The target was a eukaryotic mitogen-activated protein kinase.

Target sequence: MQPATAVETVHGQLFHVGPRYTNLTHIGEGAYGMVVSANDNMIGDRVAIKKISPFEYQTYCQRTLREIKILTRFRHENIIDIRDIITASSVDAMRDVYIVQCLMETDMFKLLKTQNLSNEHVCYFLYQILRGLKYIHSANVLHRDLKPSNLLLNTTCDLKICDFGLARVADPSTITRAS

Starting minibinder: NREFTDEEKFEKLFIAVEGFIDFVQELLAHGDVDSEEVRDQMFDDFKREMREEYGLNDELIDIITSAYNEVFH

The predicted pose of the binder on its target:
């Protein structure tokens, strides 16, 4: 039980994630809020941190909770992990939620727009997509929103599927075939 | 011997990736996905669609095929 007490500000947003996570840098806006990179002082590497705004509770909370529930049960190299979840304990930051994940530098949509990829790289990316989807399907989960922007990539060409906010657990006993 | 221009390469590669994602999700949701015959027939149909409706060349089809085979064969 280590409450976060140190605060940094990034583009006008407060991040109650210290002292473990420091030196925050803005890297983008996710579906549900601002995303920053940070030093993880426990492991000595950088991570991604997503801030979830409680003001937009109905839409973003439900999708975020679904994503957390699904991802915490997965362990696969081609699926984004959740390394830490930080909840605020102060009156001022009540219901702020921070999700810590491995840092990924780009996504497939951006990569396809900006790079002339070799055949070997394309094949490797397609292989990783298939491996990740096979794993998700073996767990009876349907992602339902998979697209190039939900395929994260790092500098060593590792690919990770993200954004499970629209995913559903399929129950074969209640599914009827539809054409 | 035709080469795609840079703009054509981008367009065809984007189509290939999005198409492959859609195909894999359809394949894995299929009731008979454990049947190699069903999987391979669905993949053959997908390859034909990519060639005929979207103009993917043999090089891109071979890349897609290699990825498919690495997991299912």
């Amino acid at each position: 039980m280590q409450p976060a007490t140190a605060v940094e500000t990034v583009h006008g947003q407060l991040f109650h994630v210290g002292p473990r996570y420091t030196n925050l840098t803005h890297i983008g806006e996710g579906a549900y809020g601002m995303v920053v990179s940070a030093n993880d002082n426990m492991i000595g590497d950088r991570v991604a941190i997503k801030k979830i705004s409680p003001f937009e509770y109905q839409t973003y909370c439900q999708r975020t909770l679904r994503e957390i529930k699904i991802l915490t049960r997965f362990r696969h190299e081609n699926i984004i992990d959740i390394r830490d979840i930080i909840t605020a304990s102060s009156v001022d930051a009540m219901r702020d939620v921070y999700i810590v994940q491995c840092l990924m530098e780009t996504d497939m949509f951006k990569l396809l727009k900006t790079q002339n990829l070799s055949n070997e790289h394309v094949c490797y990316f397609l292989y990783q997509i298939l491996r990740g989807l096979k794993y998700i399907h073996s767990a009876n989960v349907l992602h339902r929103d998979l697209k190039p922007s939900n395929l994260l990539l790092n500098t060593t060409c590792d690919l990770k599927i993200c954004d499970f906010g629209l995913a559903r657990v399929a129950d074969p006993s209640t599914i009827t075939r539809a054409s | 011997n035709r080469e795609f221009t840079d703009e054509e390469k981008f367009e065809k590669l984007f189509i290939a990736v999005e198409g492959f994602i859609d195909f894999v999700q359809e394949l894995l949701a299929h009731g008979d996905v454990d049947s190699e015959e069903v999987r391979d027939q669905m993949f053959d149909d997908f390859k034909r669609e990519m060639r005929e409706e979207y103009g993917l060349n043999d090089e891109l089809i071979d890349i897609i095929t290699s990825a498919y085979n690495e997991v299912f064969h």

All structures and binding outcomes here were computed, with no experimental measurements behind them.

## Candidate 1: E70R

Binder E70, in helix 3, rested against target Y127. With E70R, binding rose, per model. Arginine kept the same partner, perhaps suiting the aromatic ring better than a carboxylate had. This candidate became the current lead.

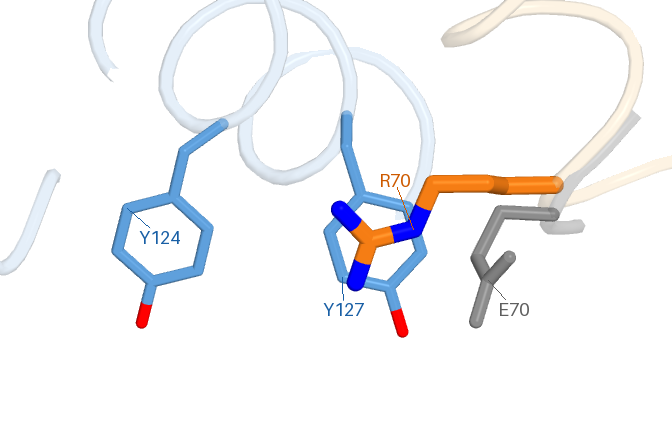
E70R beside target Y124 and Y127, with the old side chain gray, the new one orange and target residues blue. These views use one predicted model apiece and draw its polar contacts as dashes; only those that persist from model to model count as bonds in the text.

## Candidate 2: L28E

Binder L28, in helix 1, touched target L133 and H137 and made a backbone hydrogen bond to H137. The L28E variant was expected to bind less tightly than the current lead. Glutamate instead met target L142 and H143 and hydrogen-bonded to the H143 and R144 backbones. Binder F14 lost target F109 and binder I21 lost target L146, possibly outweighing the new bonds.

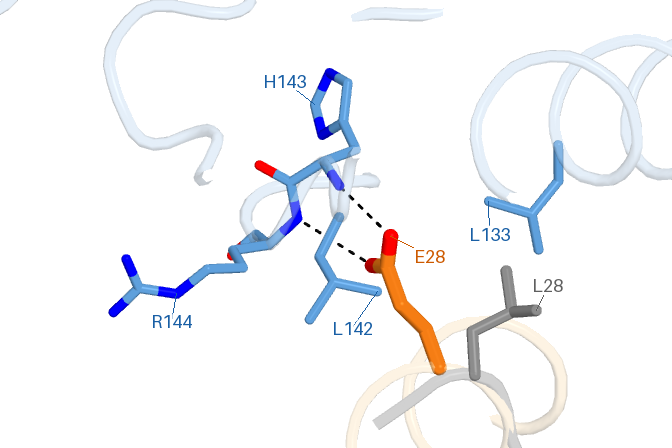
L28E with target L133, L142, H143 and R144, the old binder overlaid on the new pose.

## Candidate 3: I21L

Binder I21, in helix 1, nestled among target I129, L146, P148 and L151. As a result of I21L, predicted affinity decreased. Leucine traded target P148 for K147, and binder F72 lost target L130. Moving the side chain's branch point probably spoiled a close fit.

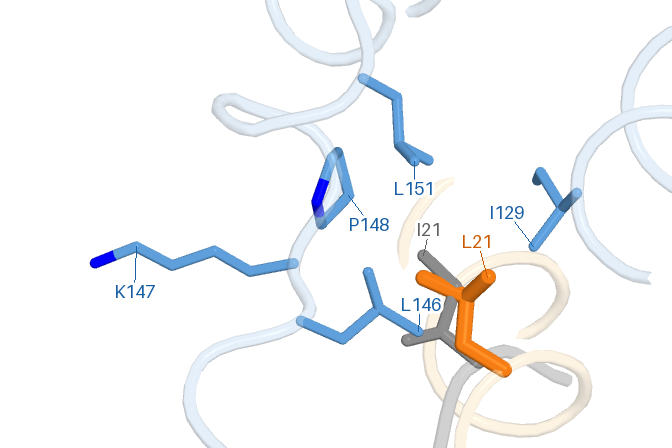
I21L among target I129, L146, K147, P148 and L151.

## Candidate 4: K9R

Binder K9, in helix 1, had no lasting contact with the target. With K9R, modelled binding rose sharply. Arginine hydrogen-bonded to target N116, N119 and the L117 backbone, probably because its broad guanidinium group could reach several acceptors at once. The change joined E70R in the current lead.

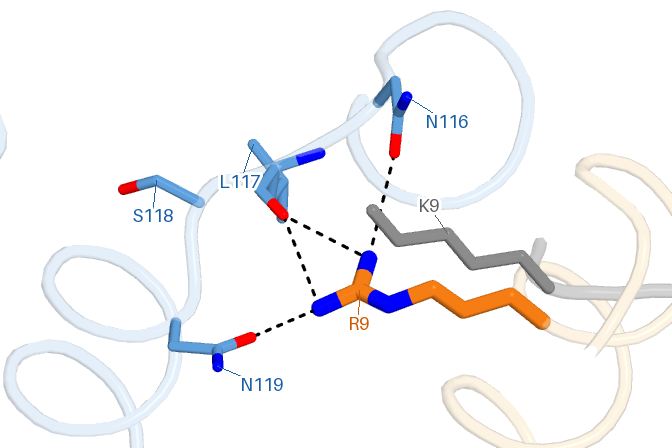
K9R beside target N116, L117, S118 and N119.

## Candidate 5: A67M

Binder A67, in helix 3, sat against target L126. The A67M variant was predicted to bind far less tightly than the current lead. No reliable bound arrangement emerged, so its contacts could not be read. Methionine may have been too large for the space.

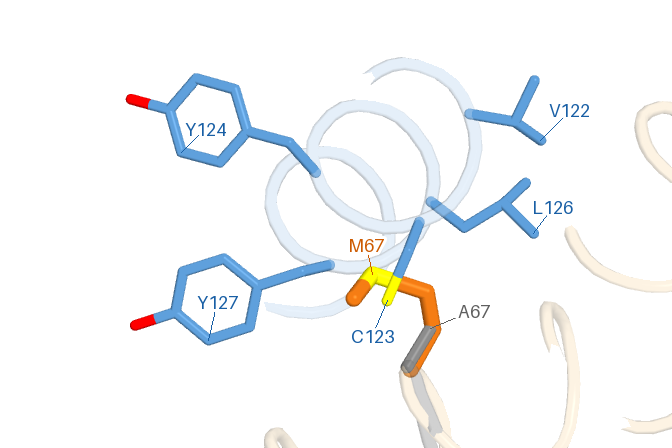
A67M near target C123, L126 and Y127, the variant overlaid on the earlier design's pose.

## Candidate 6: R9F

Binder R9 hydrogen-bonded to target N116, N119 and the L117 backbone. After R9F, computed affinity decreased steeply. Phenylalanine found no stable partner, although binder V17 gained target L126. Together with the lysine result, this suggested that the site rewarded arginine's bonding geometry over bulk or charge alone.

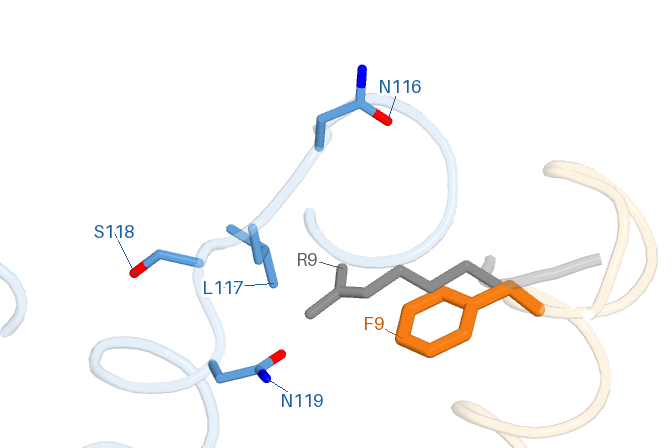
R9F near target N116, L117 and N119.

## Candidate 7: D6L

Binder D6, in helix 1, only grazed target N116. With D6L, binding held steady, per model. Leucine settled against N116 and binder V17 gained target L126, but nonpolar contact with a polar residue probably offered little. The change was not kept.

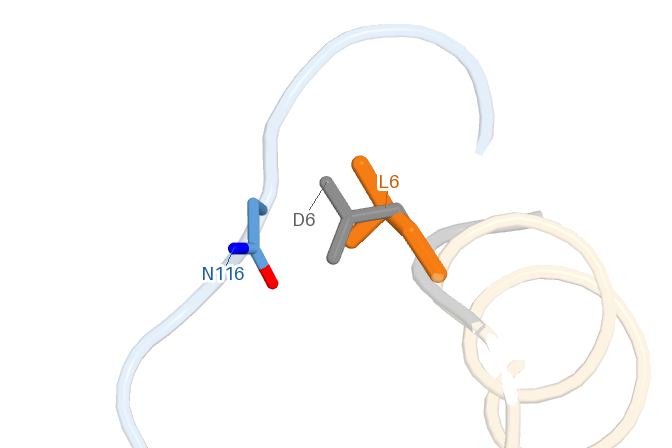
D6L next to target N116.

## Candidate 8: F20Y

Binder F20, in helix 1, lay against target L126 and L130. The F20Y variant was expected to bind about as well as the current lead. Tyrosine hydrogen-bonded to the target L126 backbone and touched I129 in place of L130. The bond may only have repaid the cost of burying a hydroxyl, and F20 stayed.

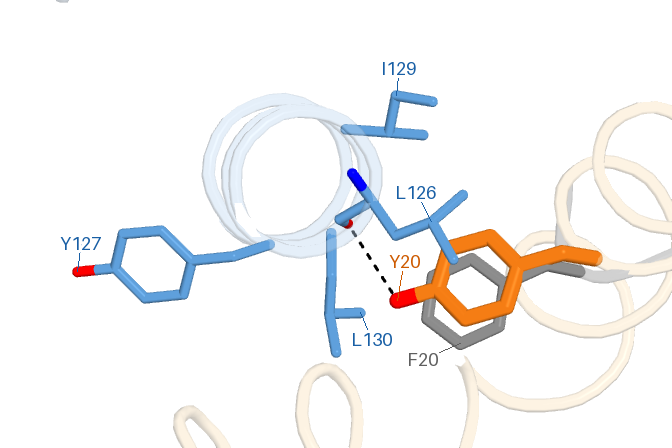
F20Y with target L126, I129 and L130.

## Candidate 9: E18Q

Binder E18, in helix 1, touched target P148. Following E18Q, predicted affinity held. Glutamine met target K147 and hydrogen-bonded to the L146 backbone, while binder I21 lost target P148 and binder Q25 lost target L146. Gains and losses apparently cancelled, and E18 was retained.

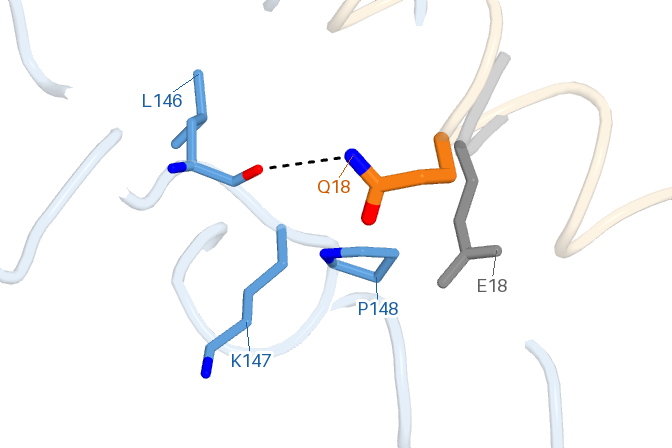
E18Q beside target L146, K147 and P148.

## Candidate 10: I21M

Binder I21 occupied the pocket formed by target I129, L146, P148 and L151. With I21M, modelled binding dropped sharply. Methionine kept those partners and added target K147, so the contacts did not explain the loss. Given the leucine result, isoleucine's stiffer, beta-branched shape probably mattered.

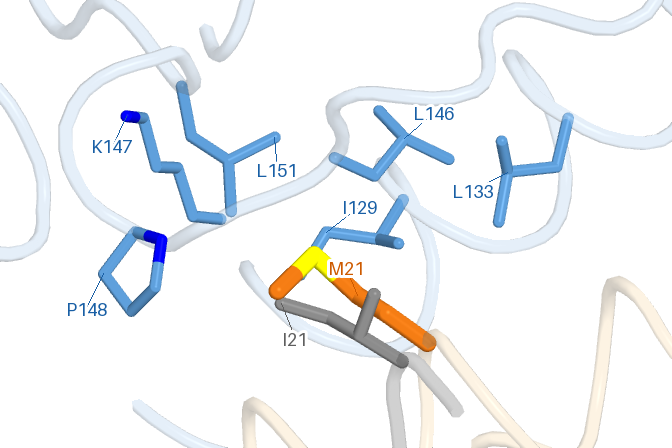
I21M among target I129, L146, K147, P148 and L151.

## Candidate 11: L28F

Binder L28 contacted target L133, K134 and H137, with a backbone hydrogen bond to H137. The L28F variant was predicted to bind more tightly than the current lead. Phenylalanine preserved all this and reached target L130, plausibly covering more nonpolar surface. Binder V17 also gained target L126, and binder Q25 hydrogen-bonded to the target L146 backbone. The change was carried forward.

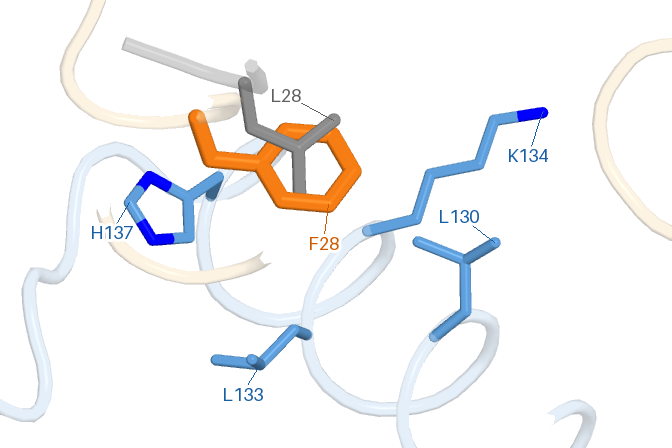
L28F with target L130, L133, K134 and H137.

## Candidate 12: Q25E

Binder Q25, in helix 1, touched target L146 and hydrogen-bonded to its backbone. As a result of Q25E, computed affinity decreased. Glutamate kept the contact but lost the bond, probably for want of an amide donor. Binder V17 and I21 also lost target L126 and K147, respectively.

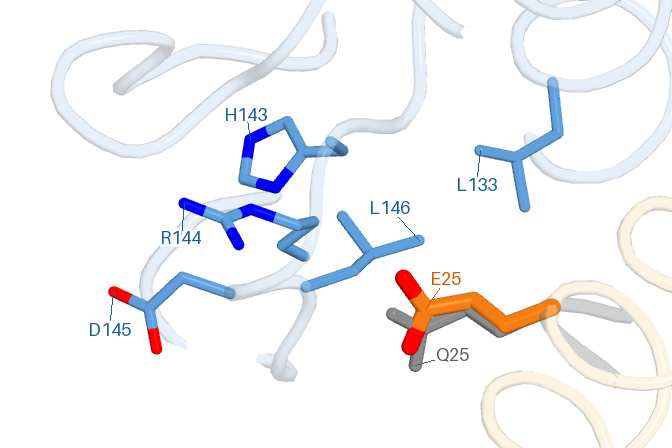
Q25E near target L133, R144, D145 and L146.

## Candidate 13: G31P

Binder G31, in a loop, brushed target I175. With G31P, binding was essentially unchanged, per model. Proline only skimmed target S179, suggesting that this peripheral position contributed little either way. The current lead kept glycine.

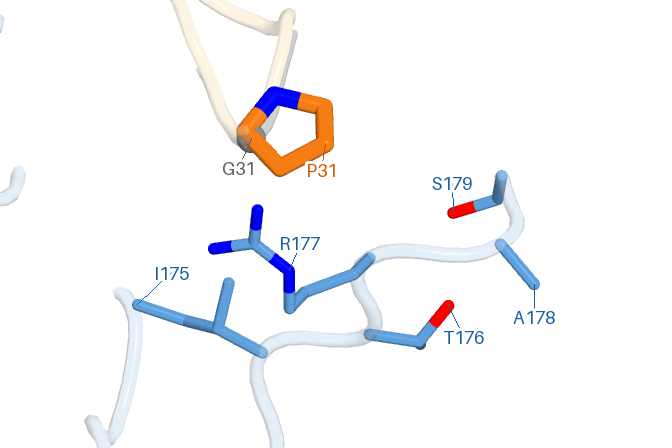
G31P beside target I175 through S179.

## Candidate 14: F28D

Binder F28 covered target L130, L133, K134 and H137. The F28D variant was expected to bind about as tightly as the current lead. Aspartate kept the backbone bond to target H137, added hydrogen bonds to H137 and the H143 and R144 backbones, and touched L133, L142, H143 and L146.

Elsewhere, binder V24, Y68 and V71 gained contacts while F14 and E18 lost some. The polar bonds apparently made up for the ring, with aspartate perhaps fitting better than the longer glutamate had. F28 stayed.

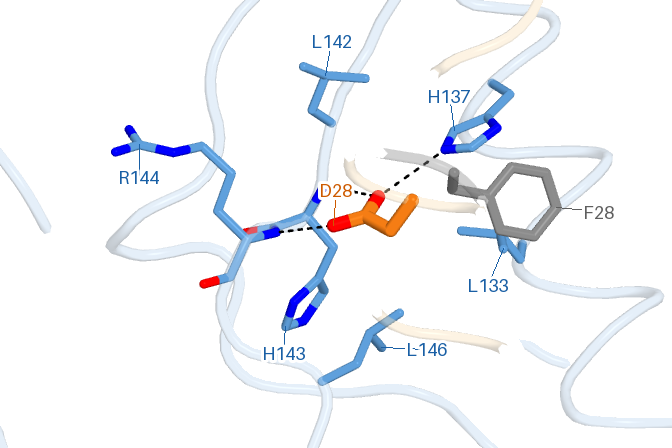
F28D with target L133, H137, H143 and R144, the old binder overlaid on the new pose.

## Candidate 15: A67M

In the current lead, now carrying F28, binder A67 touched target L126 and Y127. When A67M was repeated, predicted affinity decreased greatly. Methionine kept both partners and added target C123. The contacts alone did not explain the drop, but crowding would fit both attempts.

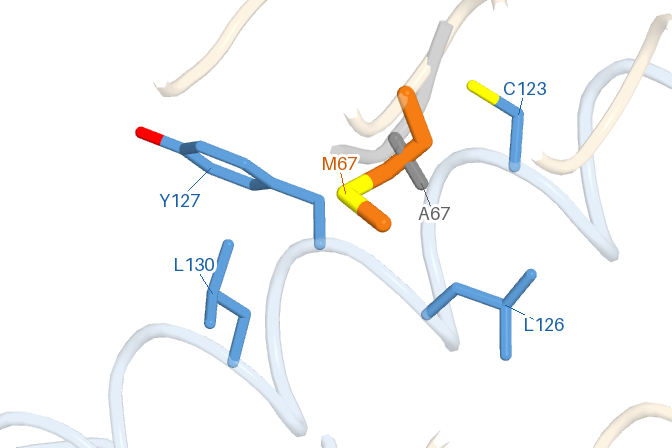
A67M among target C123, L126, Y127 and L130.

## Candidate 16: F72I

Binder F72, in helix 3, leaned on target L130. With F72I, modelled binding fell steeply. Isoleucine made no persistent contact, probably lacking the ring's reach. Binder V17 also lost target L126, and binder Q25 lost its bond to the target L146 backbone.

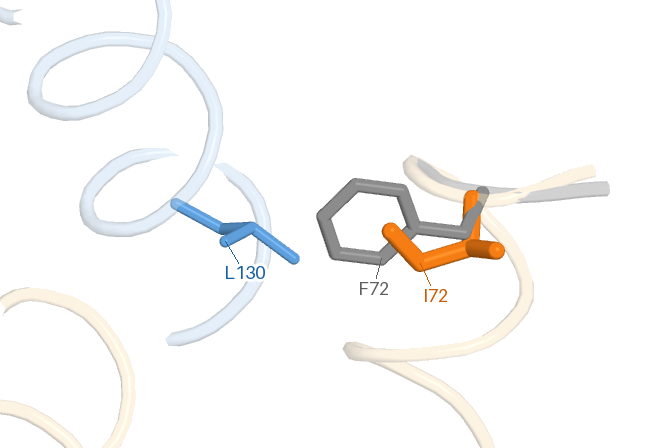
F72I near target L130.

## What the predictions favored

The best design was candidate 11, which combined K9R, L28F and E70R and was predicted to bind far better than the start, with a confidently modelled interface.

Final sequence: NREFTDEERFEKLFIAVEGFIDFVQELFAHGDVDSEEVRDQMFDDFKREMREEYGLNDELIDIITSAYNRVFH

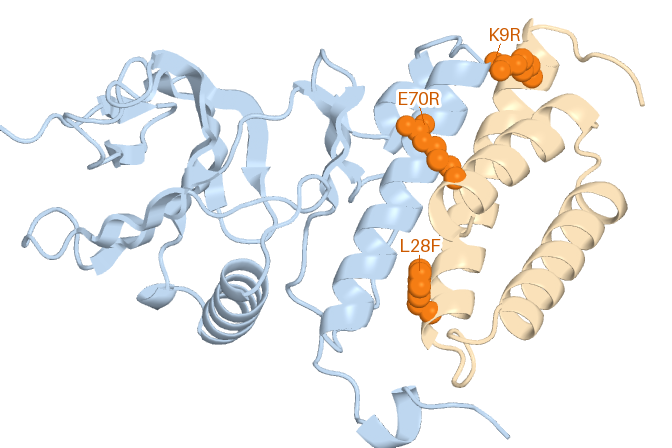
The final complex, with the target pale blue, the binder pale orange and the side chains from K9R, L28F and E70R as orange spheres.

The predictions favored a largely nonpolar binder face, with L13, F14, V17, F20, I21 and V24 in helix 1 and I63, A67, V71 and F72 in helix 3. Among the residues tried, they preferred isoleucine at 21, a small alanine at 67 and phenylalanine at 72. Position 28 accepted either phenylalanine against the target helix or aspartate bonding to the neighbouring loop.

Around that face, they favored arginine at binder position 9 for target N116, L117 and N119, which brought the largest gain, along with glutamine at 25 for the target L146 backbone and arginine at 70 against target Y127. The changes at binder positions 6, 18, 20 and 31 made little predicted difference, even when they added a hydrogen bond. The choices to avoid were lysine or phenylalanine at 9, leucine or methionine at 21, glutamate at 25, 28 or 70, methionine at 67 and isoleucine at 72.